User: What is the target, and where does the binder sit on it?

Reply: It is a DUF1330 domain-containing protein from the PVC group of bacteria, possibly just one domain of it. The site spans a helix and the neighbouring strands and loops. All structures and binding outcomes here are computed by a model, and none is measured experimentally.

User: Here is the target: MGGIDIAQYRGDNFKGLGYPPLKTWEDKRGGEALAAYILVRVELTDPEQYKKYTQETPAVIAQYGGKFIVRGGPIENMEGPEETARIVILEFPTMDDAKRFYHSEEYQRVRLLREGAAQVQLFAIDGYKG

And the starting nanobody, numbered sequentially rather than by an antibody scheme: QVQLQESGGGLVQAGGSLRLTCALSERDLDVDYLGWFRQPPGKEREFVASLYIGNDYTHYTDSVKGRFTISRDNAENTLYLQMNSLKTEDTAVYYCAAGLNYAPMLRGDPDYWGQGTQVTVSS

Predicted complex (target, then binder):
Amino acid sequence: MGGIDIAQYRGDNFKGLGYPPLKTWEDKRGGEALAAYILVRVELTDPEQYKKYTQETPAVIAQYGGKFIVRGGPIENMEGPEETARIVILEFPTMDDAKRFYHSEEYQRVRLLREGAAQVQLFAIDGYKG
Amino acid sequence: QVQLQESGGGLVQAGGSLRLTCALSERDLDVDYLGWFRQPPGKEREFVASLYIGNDYTHYTDSVKGRFTISRDNAENTLYLQMNSLKTEDTAVYYCAAGLNYAPMLRGDPDYWGQGTQVTVSS
């Protein structure tokens, strides 16, 4: 049997009656691991205070495998109401990585730096396997 | 506190060139946009050019396209405005500016302003 298949590579799940199932890691086989994205819409109210937050976030994001793919870039409005907020998009290797980042002690401490400095919408979205 | 200081203004004849320089505060300046504005005599301050530091994307007001170039030197922590083919209507006080957001930058409401430097273009 060899060992526990914790990285979803080559082991089968144990399927015997009375056995707890082995942990299955399906997100790494044949492109089954999908990137996830954290999208952030920021309306600043105190730019000086918010700057203290933006100075700290790159290190924490990178610690959890994340990277900026959009960081306040120029916006071309194509349809509907003008988007005037600062838009940030982070890419993480998986949704679990995005969640571990957000709920981490490191990020939650840094997050306090932006309290009262902006109105923020922040959410994570699964990637598309198209 | 963020500090922006312009220099390089002066008197120049129409058709001439001038380069403005903006010294940025050191490590404390964490913005995504740098830009130049100008205030012609008796008029409101108006947008001239902006640079997004994330990928060096630039945007110019129509009246300066092809004549002015915004650029920066990361090692010197300096923003530039190269002004070529100057016209008398380019006479203004020029301001360096910085901010986090694109739309306020274009609307004349950046987060930080410099003190201004006078450019006078004589015929």

Nanobody Tyr102 in CDR3 rests on target Pro74 and Ile75, and nanobody Tyr112 hydrogen-bonds to target Glu48. What happens with Tyr102 to Phe plus Tyr112 to Leu?

Reply: The mutant ranks lower than the start. The model cannot place it reliably, so neither contacts nor blame can be assigned.

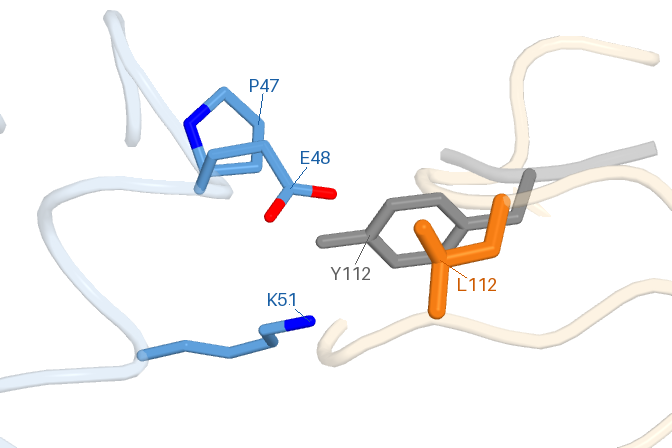
Tyr112 to Leu near target Pro47, Glu48 and Lys51, with the old side chain gray, the new one orange and target residues blue. The close-ups each come from a single predicted structure, whose polar contacts are dashed; the text goes by what most predictions agree on, which may be fewer bonds.

User: Tyr33 in CDR1 hydrogen-bonds to the backbone of target Gly72 and Gly73 and lies against Pro74. What about Tyr33 to His?

Reply: Predicted affinity is higher, making this the best design so far. His33 keeps the Gly72 bond and the Pro74 contact, while nanobody Asp30 gains a hydrogen bond to target Gln55. The smaller ring may fit this glycine-rich loop more comfortably.

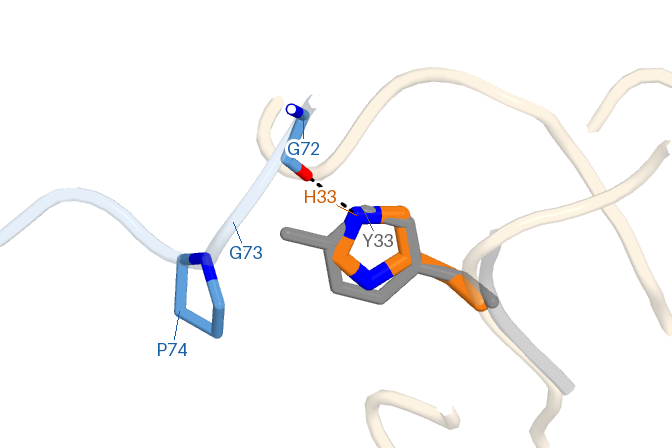
Tyr33 to His beside target Gly72, Gly73 and Pro74.

User: With His33 kept, what about Ala103 to Arg? This CDR3 alanine touches target Thr84.

Reply: It comes out behind in the prediction. Arg103 forms a salt bridge with target Glu82 and a hydrogen bond to the Ile75 backbone, while nanobody Asp30 trades target Gln55 for Thr54. The new bonds may not repay the cost of immobilising a long side chain.

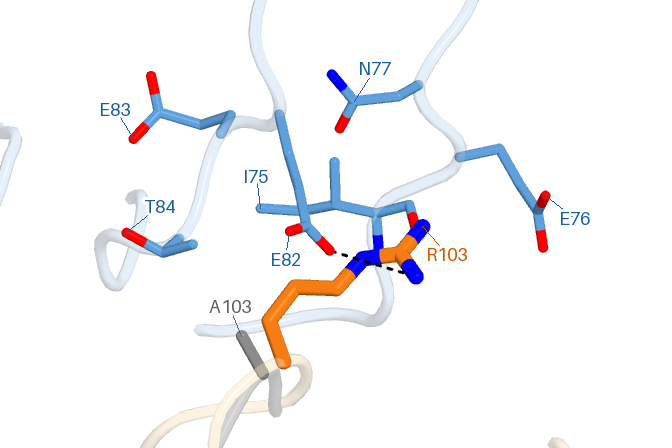
Ala103 to Arg near target Ile75, Glu82 and Thr84.

User: Leu100 in CDR3 contacts target Leu44 and Lys51, and its backbone hydrogen-bonds to Arg86. How does Leu100 to Lys fare?

Reply: It ranks far lower, and its placement is uncertain. A positive charge is probably unwelcome beside the target's leucine, lysine and arginine.

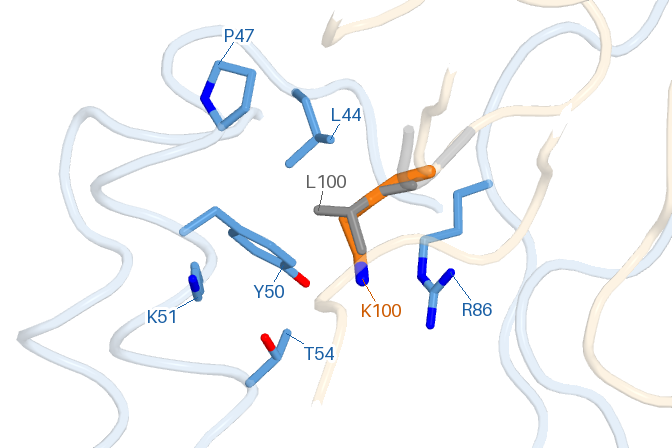
Leu100 to Lys near target Leu44, Lys51 and Arg86.

User: And the opposite charge, Leu100 to Asp?

Reply: That is a poorer predicted binder than the best design so far. The backbone bond survives, but the Leu44 and Lys51 contacts vanish. Although nanobody Asp30 and Asp32 gain salt bridges to target Arg71, the lost nonpolar packing seems to matter more.

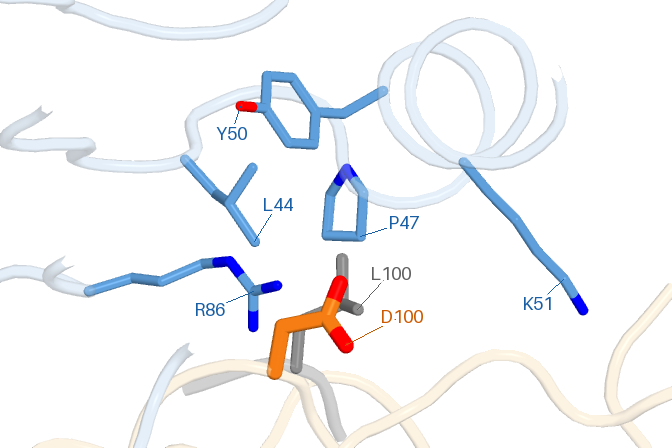
Leu100 to Asp near target Leu44, Lys51 and Arg86.

User: What about Leu100 to Met?

Reply: Predicted affinity is about level. Met100 lies against target Leu44, Tyr50, Thr54 and Arg86 but lacks the backbone bond, so gains and losses may cancel. Leu100 stays.

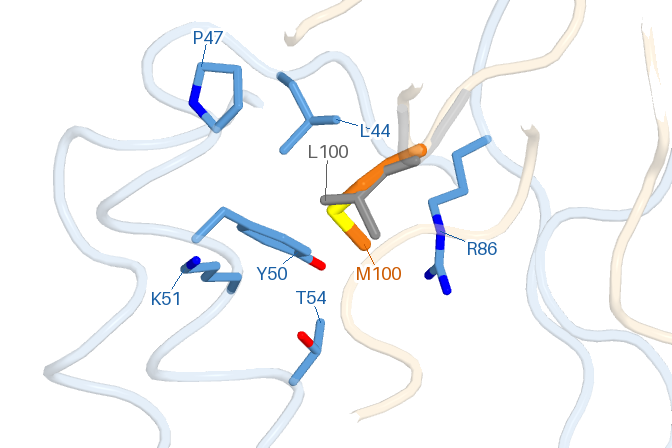
Leu100 to Met among target Leu44, Tyr50, Thr54 and Arg86.

User: Take Leu100 to Tyr together with Tyr112 to Phe. Tyr112 currently touches target Lys51 as well as bonding to Glu48.

Reply: This mutant is predicted to bind more tightly and becomes the best design so far. Tyr100 fits against target Leu44, Tyr50, Thr54 and Arg86, hydrogen-bonds to Thr54 and keeps the backbone bond. Phe112 rests on target Pro47 and Glu48. Nanobody Val2 now reaches target Lys51, while Asp30 leaves Gln55. Broader packing is a plausible reason, but neither change can take the credit alone.

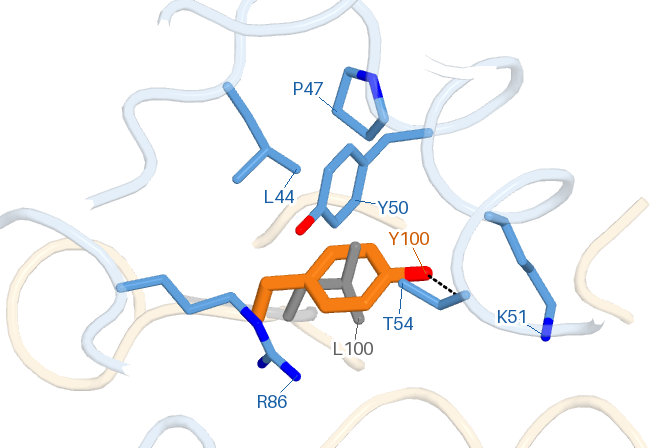
Leu100 to Tyr among target Leu44, Tyr50, Thr54 and Arg86.

User: Building on that pair, what about Leu106 to Lys, at a CDR3 position with no stable target contact?

Reply: The ranking hardly moves, so Leu106 stays. Lys106 also makes no lasting contact, which probably explains the indifference, though small shifts appear in CDR1.

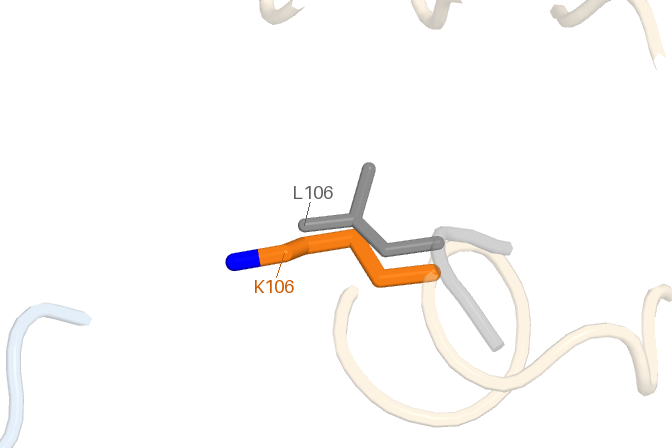
Leu106 to Lys, with no target residue close enough to draw.

User: Asp30 in CDR1 now forms a salt bridge with target Lys51. What does Asp30 to Leu do?

Reply: The prediction is much the same, and Asp30 is retained. Leu30 settles against target Leu44, Pro47, Tyr50, Thr54 and Arg86. However, nanobody Tyr100 loses its Tyr50 contact and backbone bond, and nanobody Asp28 approaches the like-charged target Glu48. Leu30 and Tyr100 may be competing for one patch.

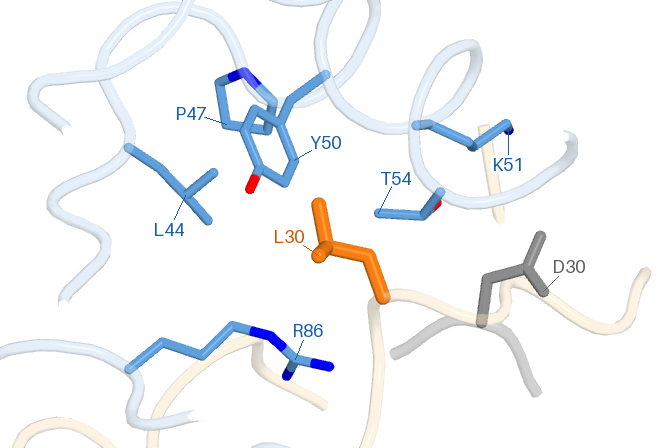
Asp30 to Leu near target Leu44, Tyr50 and Lys51, with the old binder laid onto the new pose.

User: Tyr102 now rests just on target Pro74. How about Tyr102 to Ile?

Reply: It comes out even, so Tyr102 remains. Ile102 only grazes Pro74, suggesting that the ring contributes little here.

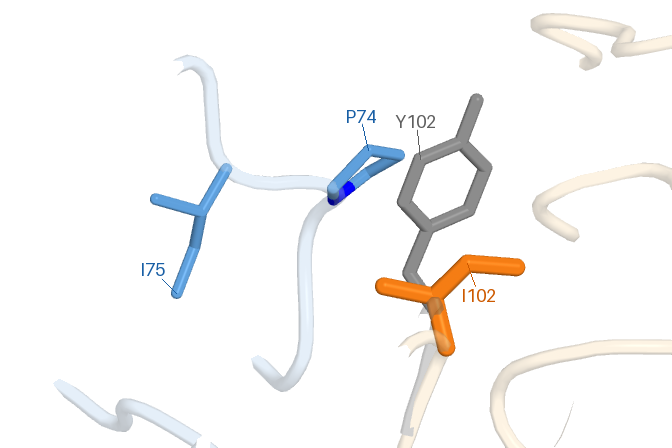
Tyr102 to Ile near target Pro74 and Ile75.

User: What about Tyr100 to Phe, removing the hydroxyl near target Thr54, with Ala103 to Ser beside target Thr84?

Reply: Predicted binding is essentially unchanged, and neither change is kept. Phe100 covers the same patch plus target Lys51, without the hydrogen bonds. Ser103 still touches Thr84 and bonds to target Glu82. The ring may matter more than its hydroxyl, though the serine could mask a loss.

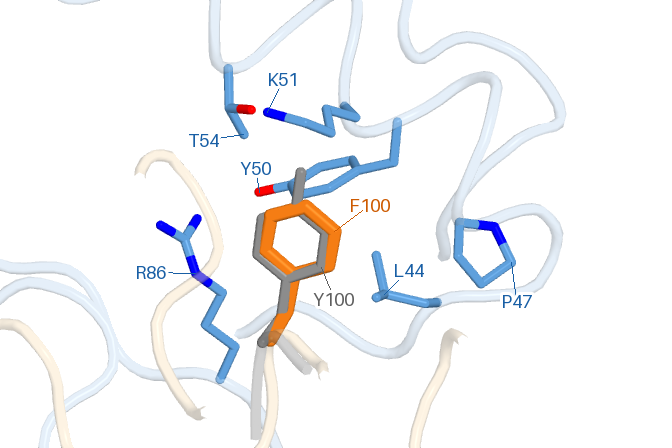
Tyr100 to Phe among target Leu44, Tyr50, Lys51, Thr54 and Arg86.

User: And Tyr100 to Val, in that same patch?

Reply: This mutant falls far behind in the prediction. Val100 reaches only target Leu44 and Arg86, leaving Tyr50 and Thr54. Being nonpolar is apparently not enough, and the side chain also needs length.

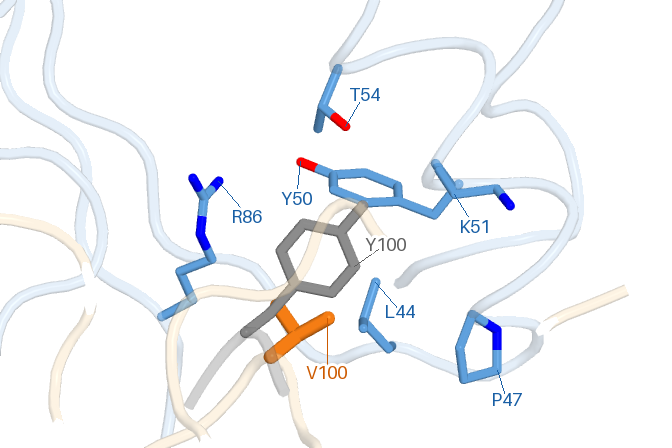
Tyr100 to Val near target Leu44, Tyr50, Thr54 and Arg86.

User: Consider Asp30 to Glu with Tyr52 to Phe. Asp30 pairs with target Lys51, while Tyr52 in CDR2 hydrogen-bonds to the target's Arg71 backbone and lies along Gly72 to Pro74.

Reply: It is predicted to bind much more weakly. Glu30 switches its salt bridge to Arg71, Phe52 keeps the packing but loses the hydrogen bond, and nanobody Ala103 leaves target Thr84. Since position 30 tolerates leucine, the missing hydroxyl is a reasonable suspect, but this mutant cannot separate the two changes.

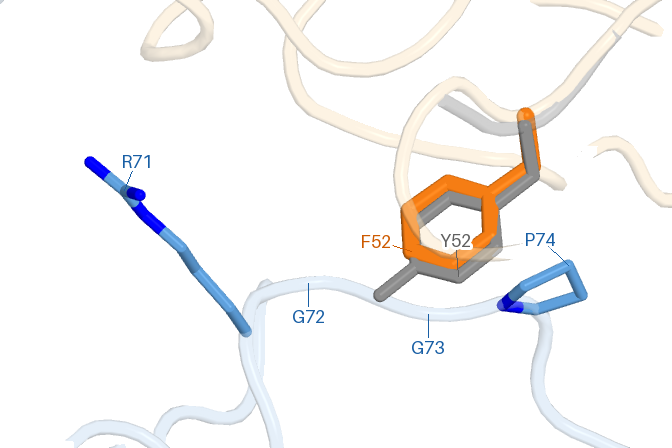
Tyr52 to Phe beside target Arg71, Gly72, Gly73 and Pro74.

User: What if Tyr100 to Phe comes with Phe112 to Lys, replacing the ring on target Pro47 and Glu48?

Reply: It ranks about equal to the best design so far, which stays. Lys112 merely brushes Glu48, with no salt bridge. Phe100 holds its patch and extends to target Pro47 and Lys51, perhaps compensating. A ring at 112 seems dispensable in this combination.

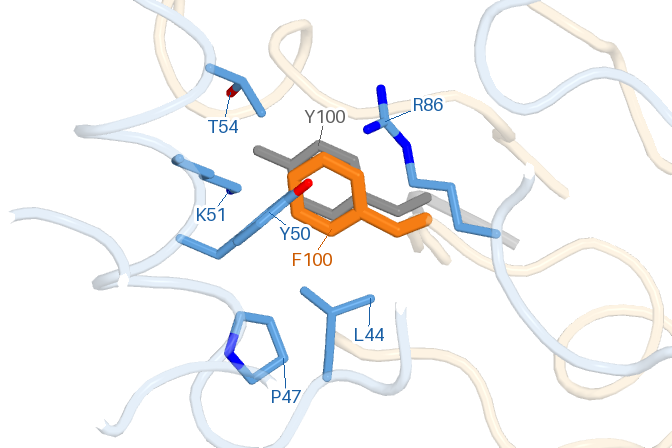
Tyr100 to Phe among target Leu44, Pro47, Tyr50, Lys51, Thr54 and Arg86.

User: Pro104 in CDR3 makes only glancing contact with target Thr84. What about Pro104 to Arg?

Reply: It comes out ahead in the prediction and is kept. Arg104 scarcely reaches target Leu44, while nanobody Tyr100 loses its backbone bond to target Arg86 and nanobody Asn101 loses contact with it. The contacts do not explain the gain, though removing proline might let the loop relax.

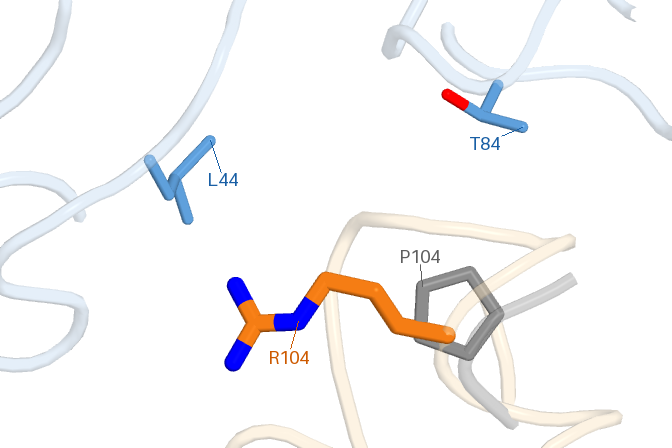
Pro104 to Arg near target Leu44 and Thr84.

User: Which design is best overall?

Reply: The one combining Tyr33 to His, Leu100 to Tyr, Pro104 to Arg and Tyr112 to Phe. It ranks far higher than the start, with a confidently modelled interface: QVQLQESGGGLVQAGGSLRLTCALSERDLDVDHLGWFRQPPGKEREFVASLYIGNDYTHYTDSVKGRFTISRDNAENTLYLQMNSLKTEDTAVYYCAAGYNYARMLRGDPDFWGQGTQVTVSS

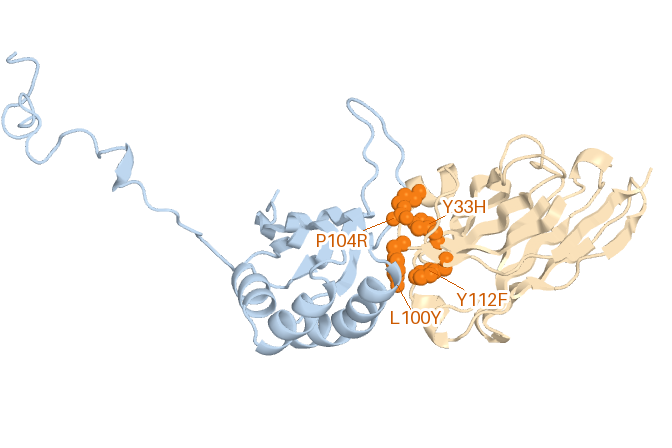
The whole final complex, with the target pale blue, the nanobody pale orange and the changed side chains as orange spheres.

User: So what does this target want from a binder?

Reply: The predictions favor a large, uncharged side chain at nanobody position 100, such as tyrosine or phenylalanine, covering target Leu44, Tyr50, Lys51, Thr54 and Arg86. Along the target's Arg71 to Pro74 stretch, they favor His33 and probably Tyr52, whose side chains both pack and hydrogen-bond to the backbone.

Around this core, nanobody Asp30 pairs with target Lys51, Asp32 with Arg71 and Arg86, and Phe112 rests on Pro47 and Glu48. Positions 30, 102, 106 and 112 each tolerate some substitution. The predictions also favor a small residue at 103 and arginine over proline at 104. They disfavor a charge or a short side chain at 100, arginine at 103, and Glu30 combined with Phe52.